The target is a pectinesterase inhibitor domain-containing protein from Pentapetalae.

Target sequence: MISIRLIRYNVTDTRCNVKILLKDKNLDPYVRRCLMDCFELYSDAITSIKLAMKSYNTKKFYDANIQISSIMDAATTCEDGFKEKDDVVSPLTKKNEITFQLSAVTLSVMNLIKNNV

Starting nanobody, numbered sequentially along the chain: EVQLVESGGGLVQPGGSLRLSCAASGVTSSNYRMGWFRQAPGKGREFVATHMSVFGIGRTNYADSVKGRFTISRDNAGNSVYLQMNSLRAEDTAVYYCLFREFDLSGGTTSPRYWGQGTQVTVSS

Here is the predicted structure of the unmutated complex.
């Protein structure tokens, strides 16, 4: 499924972008903590997408759902962390939205395939 | 219109345990995210644990600082989520907030975030 490959690219690119943002020595401490959390979440997401690809290719759609939904949760958790303090703007909003939307489409398509098998 | 009620907070000694509860009312959906954030004095809210359900399949996620000590679970009969906190430390002292969101997977969107009013957890000797 092409959407799974797009998730892998997007989560990898997002983690790389977070690493670059963390090099700024003048970051607000709250933003730095949020970016560190997002780095961990997206690092885990890279592992999850690799497991999801394997599970999907072996028709283990229950297991693939678990892995893809954890990626969707990682994007939501990363974004929510920034939004819990007033006047903080997330630098990752678009990347988190893309991760969420790709995950949602993938989960919906897998659910249709599961029900039709 | 979703309302969240947290309970189970209190004062406990280091190494002790507490169980937090969060009951949701208003809407039931098979595509949702519930979880816990905490806020220590002078800090922003930080992620603790989440439970996400998509097409009836659940998944949990934990902050590294609580892995192995905290367990999130849910009541299959209702829209309640629990946080079992073991091996509590002074740094776990915070107000714990329950979060709830629903998902529209066909549109790729989420509802607004709904928060509870919080429950205080204090770990001190």
């Amino acid at each position: 499924m092409i959407s799974i490959r797009l998730i892998r690219y997007n989560v990898t690119d997002t983690r790389c972008n977070v690493k670059i943002l963390l090099k700024d020595k003048n970051l607000d401490p709250y933003v730095r903590r949020c970016l560190m959390d997002c780095f961990e979440l997206y690092s885990d997401a890279i592992t999850s997408i690799k497991l999801a690809m394997k599970s999907y290719n072996t028709k283990k759609f229950y297991d693939a759902n678990i892995q893809i939904s954890s990626i969707m949760d990682a994007a939501t958790t990363c974004e929510d962390g920034f939004k819990e303090k007033d006047d903080v703007v997330s630098p990752l909003t678009k990347k988190n939205e893309i991760t969420f939307q790709l995950s949602a489409v993938t989960l919906s398509v897998m659910n249709l395939i599961k029900n039709n098998v | 219109e979703v309302q969240l009620v947290e309970s189970g907070g209190g004062l406990v000694q280091p190494g002790g345990s507490l169980r937090l509860s969060c009951a949701a009312s208003g809407v039931t959906s098979s595509n949702y995210r519930m979880g816990w954030f905490r806020q220590a004095p002078g800090k922003g809210r930080e992620f603790v644990a989440t439970h996400m359900s998509v097409f009836g399949i659940g998944r949990t996620n934990y902050a590294d600082s609580v892995k192995g000590r905290f367990t999130i679970s849910r009541d299959n009969a209702g829209n309640s989520v629990y946080l079992q906190m073991n091996s509590l430390r002074a740094e776990d002292t915070a107000v714990y907030y329950c979060l709830f969101r629903e998902f529209d997977l066909s549109g790729g969107t989420t509802s607004p975030r709904y928060w509870g009013q919080g429950t205080q957890v204090t770990v001190s000797s």

Every structure and every effect on binding described here comes from computation, not experiment.

## Mutant 1

The first mutant changes R to H at position 101 and T to L at position 110, both in CDR3. The binder's R101 forms a salt bridge with target D80, and its T110 rests against target F100.

When these substitutions are modeled, the complex is stabilized, and both enter the baseline. H101 has no lasting contact, but L110 spreads across target T76, E79, N96, E97 and F100. The larger nonpolar side chain may more than repay the lost salt bridge, though neither substitution is tested alone.

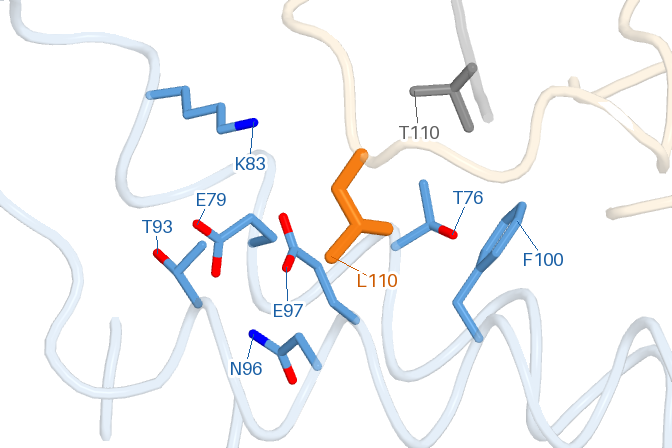
T to L at position 110 near target T76, E97 and F100, with the old binder overlaid on the new pose (old side chain gray, new orange, target residues blue). Each close-up shows one of several predicted models, with close polar atoms joined by dashes; the text counts only contacts that most of the models share.

## Mutant 2

This mutant changes M to L at position 52, F to L at 55 and G to S at 58 in CDR2, plus G to Y at 108 in CDR3. M52 lies against target M72, D73 and T76, and F55 against target S108 and N111. The glycines only graze the target.

The predicted consequence for complex formation is a large loss. L52 meets only target S69, L55 sits by target L107 and N111, S58 has no stable partner, and Y108 reaches target A104 and V105. Branched leucine may fit position 52 less well than flexible methionine, but with so many changes the cause is uncertain.

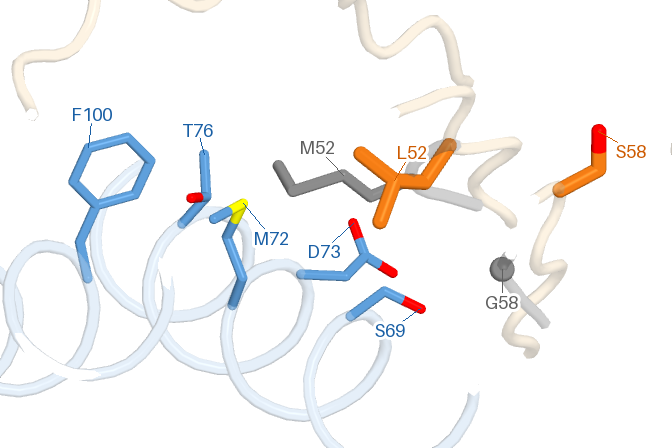
M to L at position 52 and G to S at 58, with target S69, M72, D73 and T76.

## Mutant 3

Within CDR3, L changes to I at position 105 and G to L at 108. L105 contacts target M72 and A104, while G108 brushes target F100 and Q101.

Applied to this binder, the pair is predicted to be roughly neutral, and the baseline stays. I105 loses steady contact as L108 settles on target A104 and V105, so one hydrophobic contact seems to be traded for another.

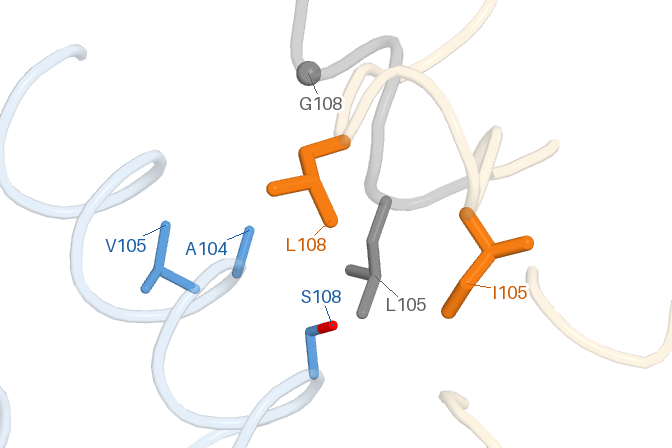
G to L at position 108 and L to I at 105 near target A104, V105 and S108, with the old binder overlaid on the new pose.

## Mutant 4

In CDR2, I changes to V at position 57 and R to G at 59. I57 leans on target Y62, N65 and I66, with a backbone hydrogen bond to target S69. R59 hydrogen-bonds to target S48, Q67 and S70.

After these substitutions, the binder is expected to bind far more loosely. No reliable complex emerges, so the new contacts are unknown. Glycine cannot replace arginine's side-chain hydrogen bonds and also loosens the backbone, making it the likelier culprit.

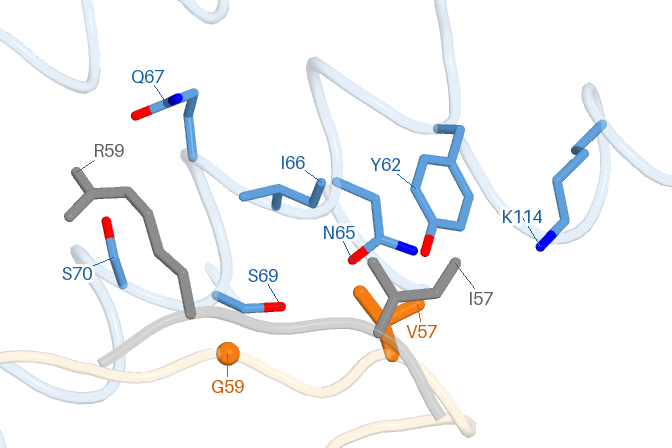
I to V at position 57 and R to G at 59, overlaid on the earlier pose near target I66, Q67 and S70.

## Mutant 5

Here T changes to Q at position 50 and V to D at 54, both in CDR2. T50 hydrogen-bonds to target D73 and T77, and V54 touches target L107.

In the model, the complex is strongly destabilized and its placement becomes uncertain. Aspartate would put a charge beside a hydrophobic leucine, and glutamine may be too long for threonine's hydrogen bonds. Either could be responsible.

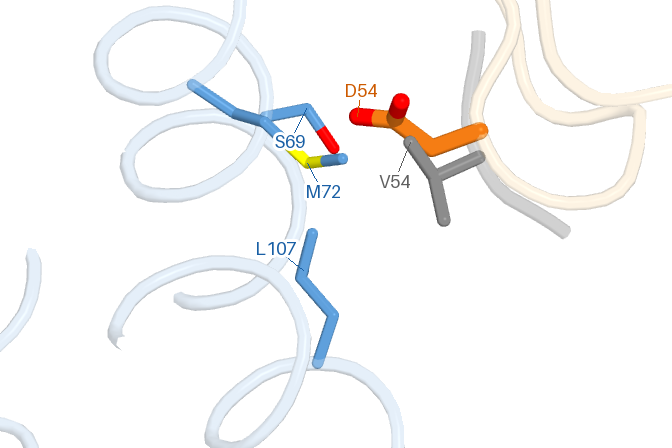
V to D at position 54, overlaid on the earlier pose beside target S69, M72 and L107.

## Mutant 6

This mutant changes L to Q at position 99 and S to T at 111 in CDR3. Both original residues skim target D80, and S111 also skims target K83.

For complex formation, the computed result is a loss. Q99 gains a hydrogen bond to target D80, and T111 stays marginally in contact with target K83. The contacts do not explain the decline, though L99 might help support the loop.

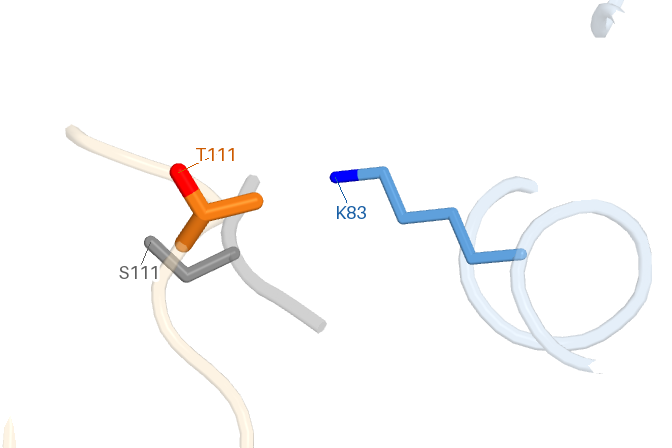
S to T at position 111 beside target K83.

## Mutant 7

The substitutions are I to V at position 57, R to K at 59, L to I at 105 and G to L at 108. I57 and R59 cover the target around I66 and S70, L105 touches target M72 and A104, and G108 makes little contact.

This set is predicted to benefit binding, and all of it joins the baseline. V57 still meets target N65 and I66, and K59 keeps hydrogen bonds to target S48 and Q67. I105 touches target S108, and L108 touches target A104. Since the CDR3 pair was neutral in mutant 3, the gain probably needs the CDR2 changes, alone or in combination with that pair. Valine's tolerance here also points to glycine as the problem in mutant 4.

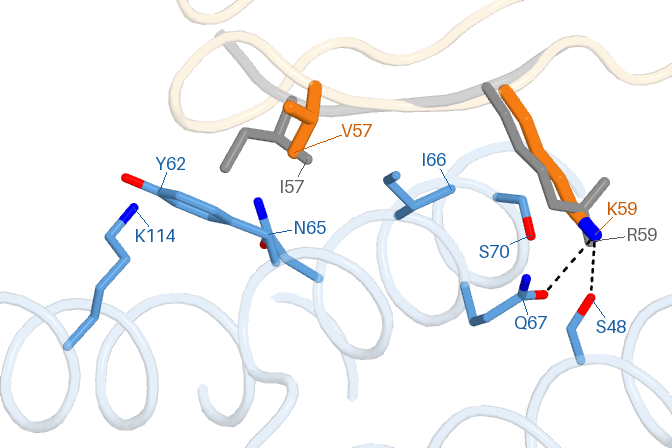
R to K at position 59 and I to V at 57, with target S48, N65, I66, Q67 and S70.

## Mutant 8

In CDR3, G changes to S at position 107 and R to K at 113. G107 has no regular partner, while R113 forms salt bridges with target D80 and E84.

With these changes, the binder is predicted to bind more tightly, and both are carried forward. K113 preserves the salt bridges, and S107 remains out of contact. Elsewhere, V54 gains target M72 and F55 gains target S108, while V57 draws away from the target. The benefit may come from a small shift in seating, since the substituted residues gain no partners.

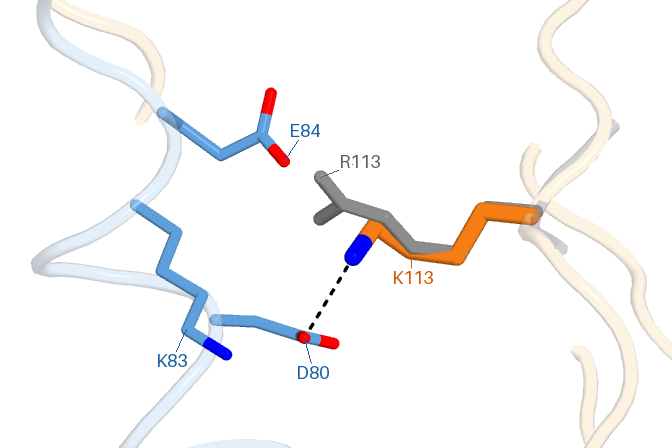
R to K at position 113 near target D80, K83 and E84.

## Mutant 9

This mutant changes R to G at position 33, M to V at 52, G to V at 56 and K to R at 113. The binder's R33, in CDR1, forms salt bridges with target D73 and D80 and a hydrogen bond with target T77. M52 contacts target M72 and D73, G56 grazes target N65, and K113 pairs with target D80 and E84.

When these substitutions are modeled, the complex is destabilized, so the baseline holds. G33 contributes no steady contact, V52 loses target M72, and R113 loses its bridge to target E84. V56 does reach target Y62 and N65. Removing the positive charge between the target's aspartates is plausibly the main cost.

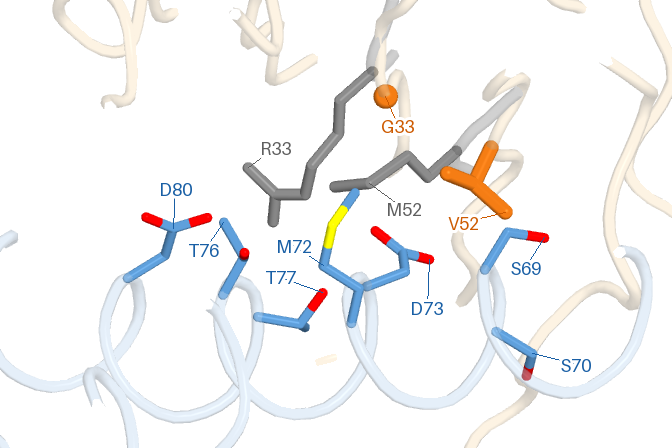
M to V at position 52 and R to G at 33, with target M72, D73, T77 and D80.

## Mutant 10

Here V changes to I at position 57, K to R at 59, S to R at 107 and L to T at 110. V57 hardly reaches target I66, K59 bonds to target S48 and Q67, S107 is free, and L110 covers target T76 and F100.

The predicted effect on the complex is a large loss. I57 and R59 recover their earlier, broader contacts, R107 finds no partner, and T110 gives up target T76. Most of these substitutions undo parts of earlier gains, and the extra CDR2 contacts evidently do not guarantee a better interface.

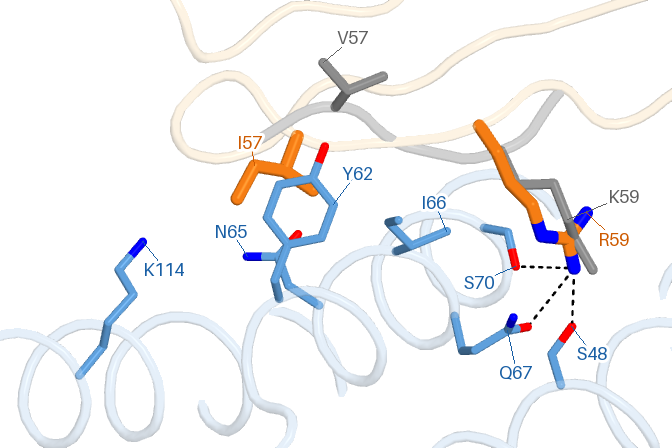
K to R at position 59 and V to I at 57, with target Y62, N65, I66, Q67 and S70.

## Mutant 11

G changes to F at position 56, and F to S at 103. G56 lies at the edge of target N65, while F103 in CDR3 nestles against target M72, F100 and A104.

The pair is predicted to be detrimental to binding. Neither new residue holds a contact. Small, polar serine probably leaves the hydrophobic patch uncovered, and F56 offers nothing in return.

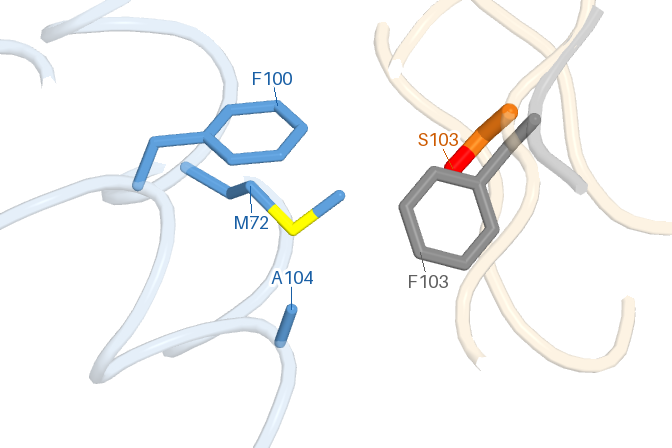
F to S at position 103 near target M72, F100 and A104.

## Mutant 12

This mutant changes V to I at position 54 and F to Y at 103. V54 touches target M72 and L107, with a backbone hydrogen bond to target N65. F103 occupies the patch at target M72, F100 and A104.

Afterward, the binder is expected to bind much as before, and the baseline is kept. I54 retains target N65 and L107, and Y103 retains target M72. Preserving aliphatic and aromatic character seems sufficient, despite some lost contacts.

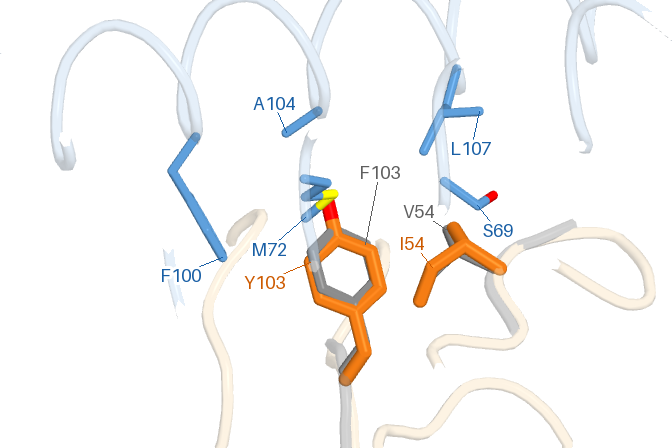
V to I at position 54 and F to Y at 103, with target M72, F100, A104 and L107.

## Mutant 13

F changes to L at position 55, and L to Y at 110. F55 lies across target L107, S108 and N111, with a backbone hydrogen bond to target K114. L110 contacts target T76 and F100.

When this pair is modeled, the complex is destabilized. Y110 keeps both partners and adds a hydrogen bond to target T76, but L55 retains only target N111. Losing the broad ring at 55 is the likelier cause, consistent with mutant 2.

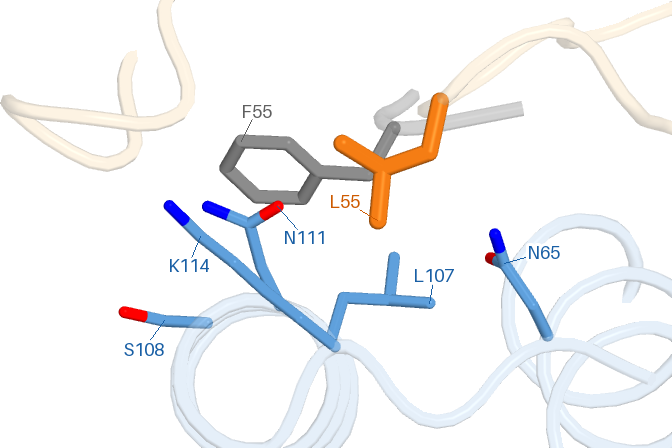
F to L at position 55 near target L107, S108, N111 and K114.

## Mutant 14

The substitutions are F to P at position 55, G to R at 58, L to I at 108 and L to F at 110. F55 covers target L107, S108 and N111, and G58 brushes target I66 and S69. L108 meets target A104 and V105, and L110 meets target T76 and F100.

The computed consequence is a large loss, with no trustworthy binding pose. Proline removes the aromatic ring and constrains CDR2, while arginine may crowd the space at 58. The CDR3 changes cannot be judged separately.

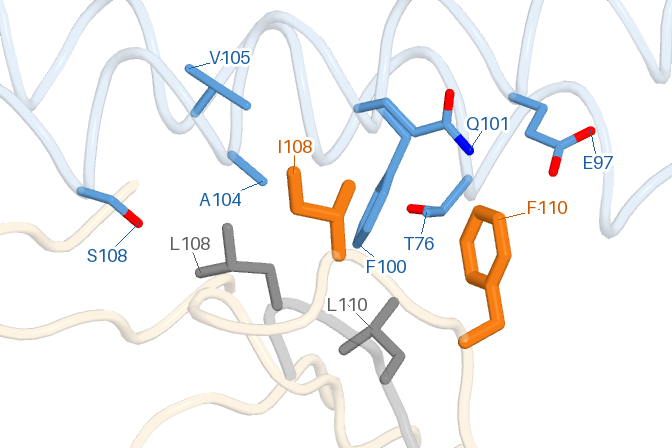
L to I at position 108 and L to F at 110, with target T76, F100, A104 and V105.

## Mutant 15

This mutant changes G to L at position 56, V to T at 57, K to R at 59 and F to P at 103. G56 and V57 lightly touch target N65 and I66, respectively. K59 bonds to target S48 and Q67, and F103 sits on target M72, F100 and A104.

Together they are predicted to be highly detrimental, and the binder cannot be placed reliably. Proline may both uncover the hydrophobic patch and distort CDR3, although the CDR2 changes could contribute.

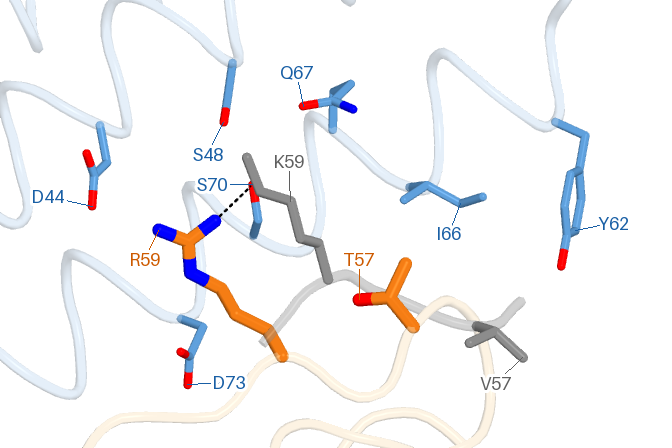
K to R at position 59 and V to T at 57, with target S48, I66, Q67 and S70.

## What the predictions favor

The best design is mutant 8, predicted to bind far better than the start and modeled with a confident interface. It carries V57, K59, H101, I105, S107, L108, L110 and K113.

Final sequence: EVQLVESGGGLVQPGGSLRLSCAASGVTSSNYRMGWFRQAPGKGREFVATHMSVFGVGKTNYADSVKGRFTISRDNAGNSVYLQMNSLRAEDTAVYYCLFHEFDISSLTLSPKYWGQGTQVTVSS

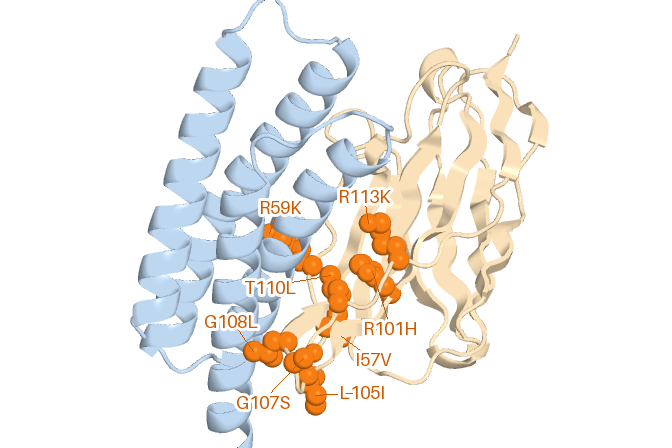
The final complex, with the target pale blue, the binder pale orange and side chains that differ from the start as orange spheres.

On this helical surface, the predictions favor positive charge facing the acidic residues: binder R33 at target D73 and D80, and K113 at target D80 and E84. They favor small T50 for hydrogen bonds to target D73 and T77, and a long polar residue at 59, lysine in the best design, for target S48 and Q67. The unchanged framework adds salt bridges from binder E46 to target R33 and from binder K67 to target E40 and D44.

The target's patch at M72, F100, A104, V105 and L107 calls for nonpolar cover. The favored binder residues are methionine at 52, valine or isoleucine at 54, phenylalanine at 55, an aromatic at 103, and leucine at 108 and 110.

Changes to avoid include glycine at 33 or 59, aspartate at 54, glutamine at 50 or 99, loss of the ring at 55 or 103, and replacement of the glycines at 56 and 58. Each appears only alongside other substitutions, so these cautions are inferences from combinations predicted to bind worse.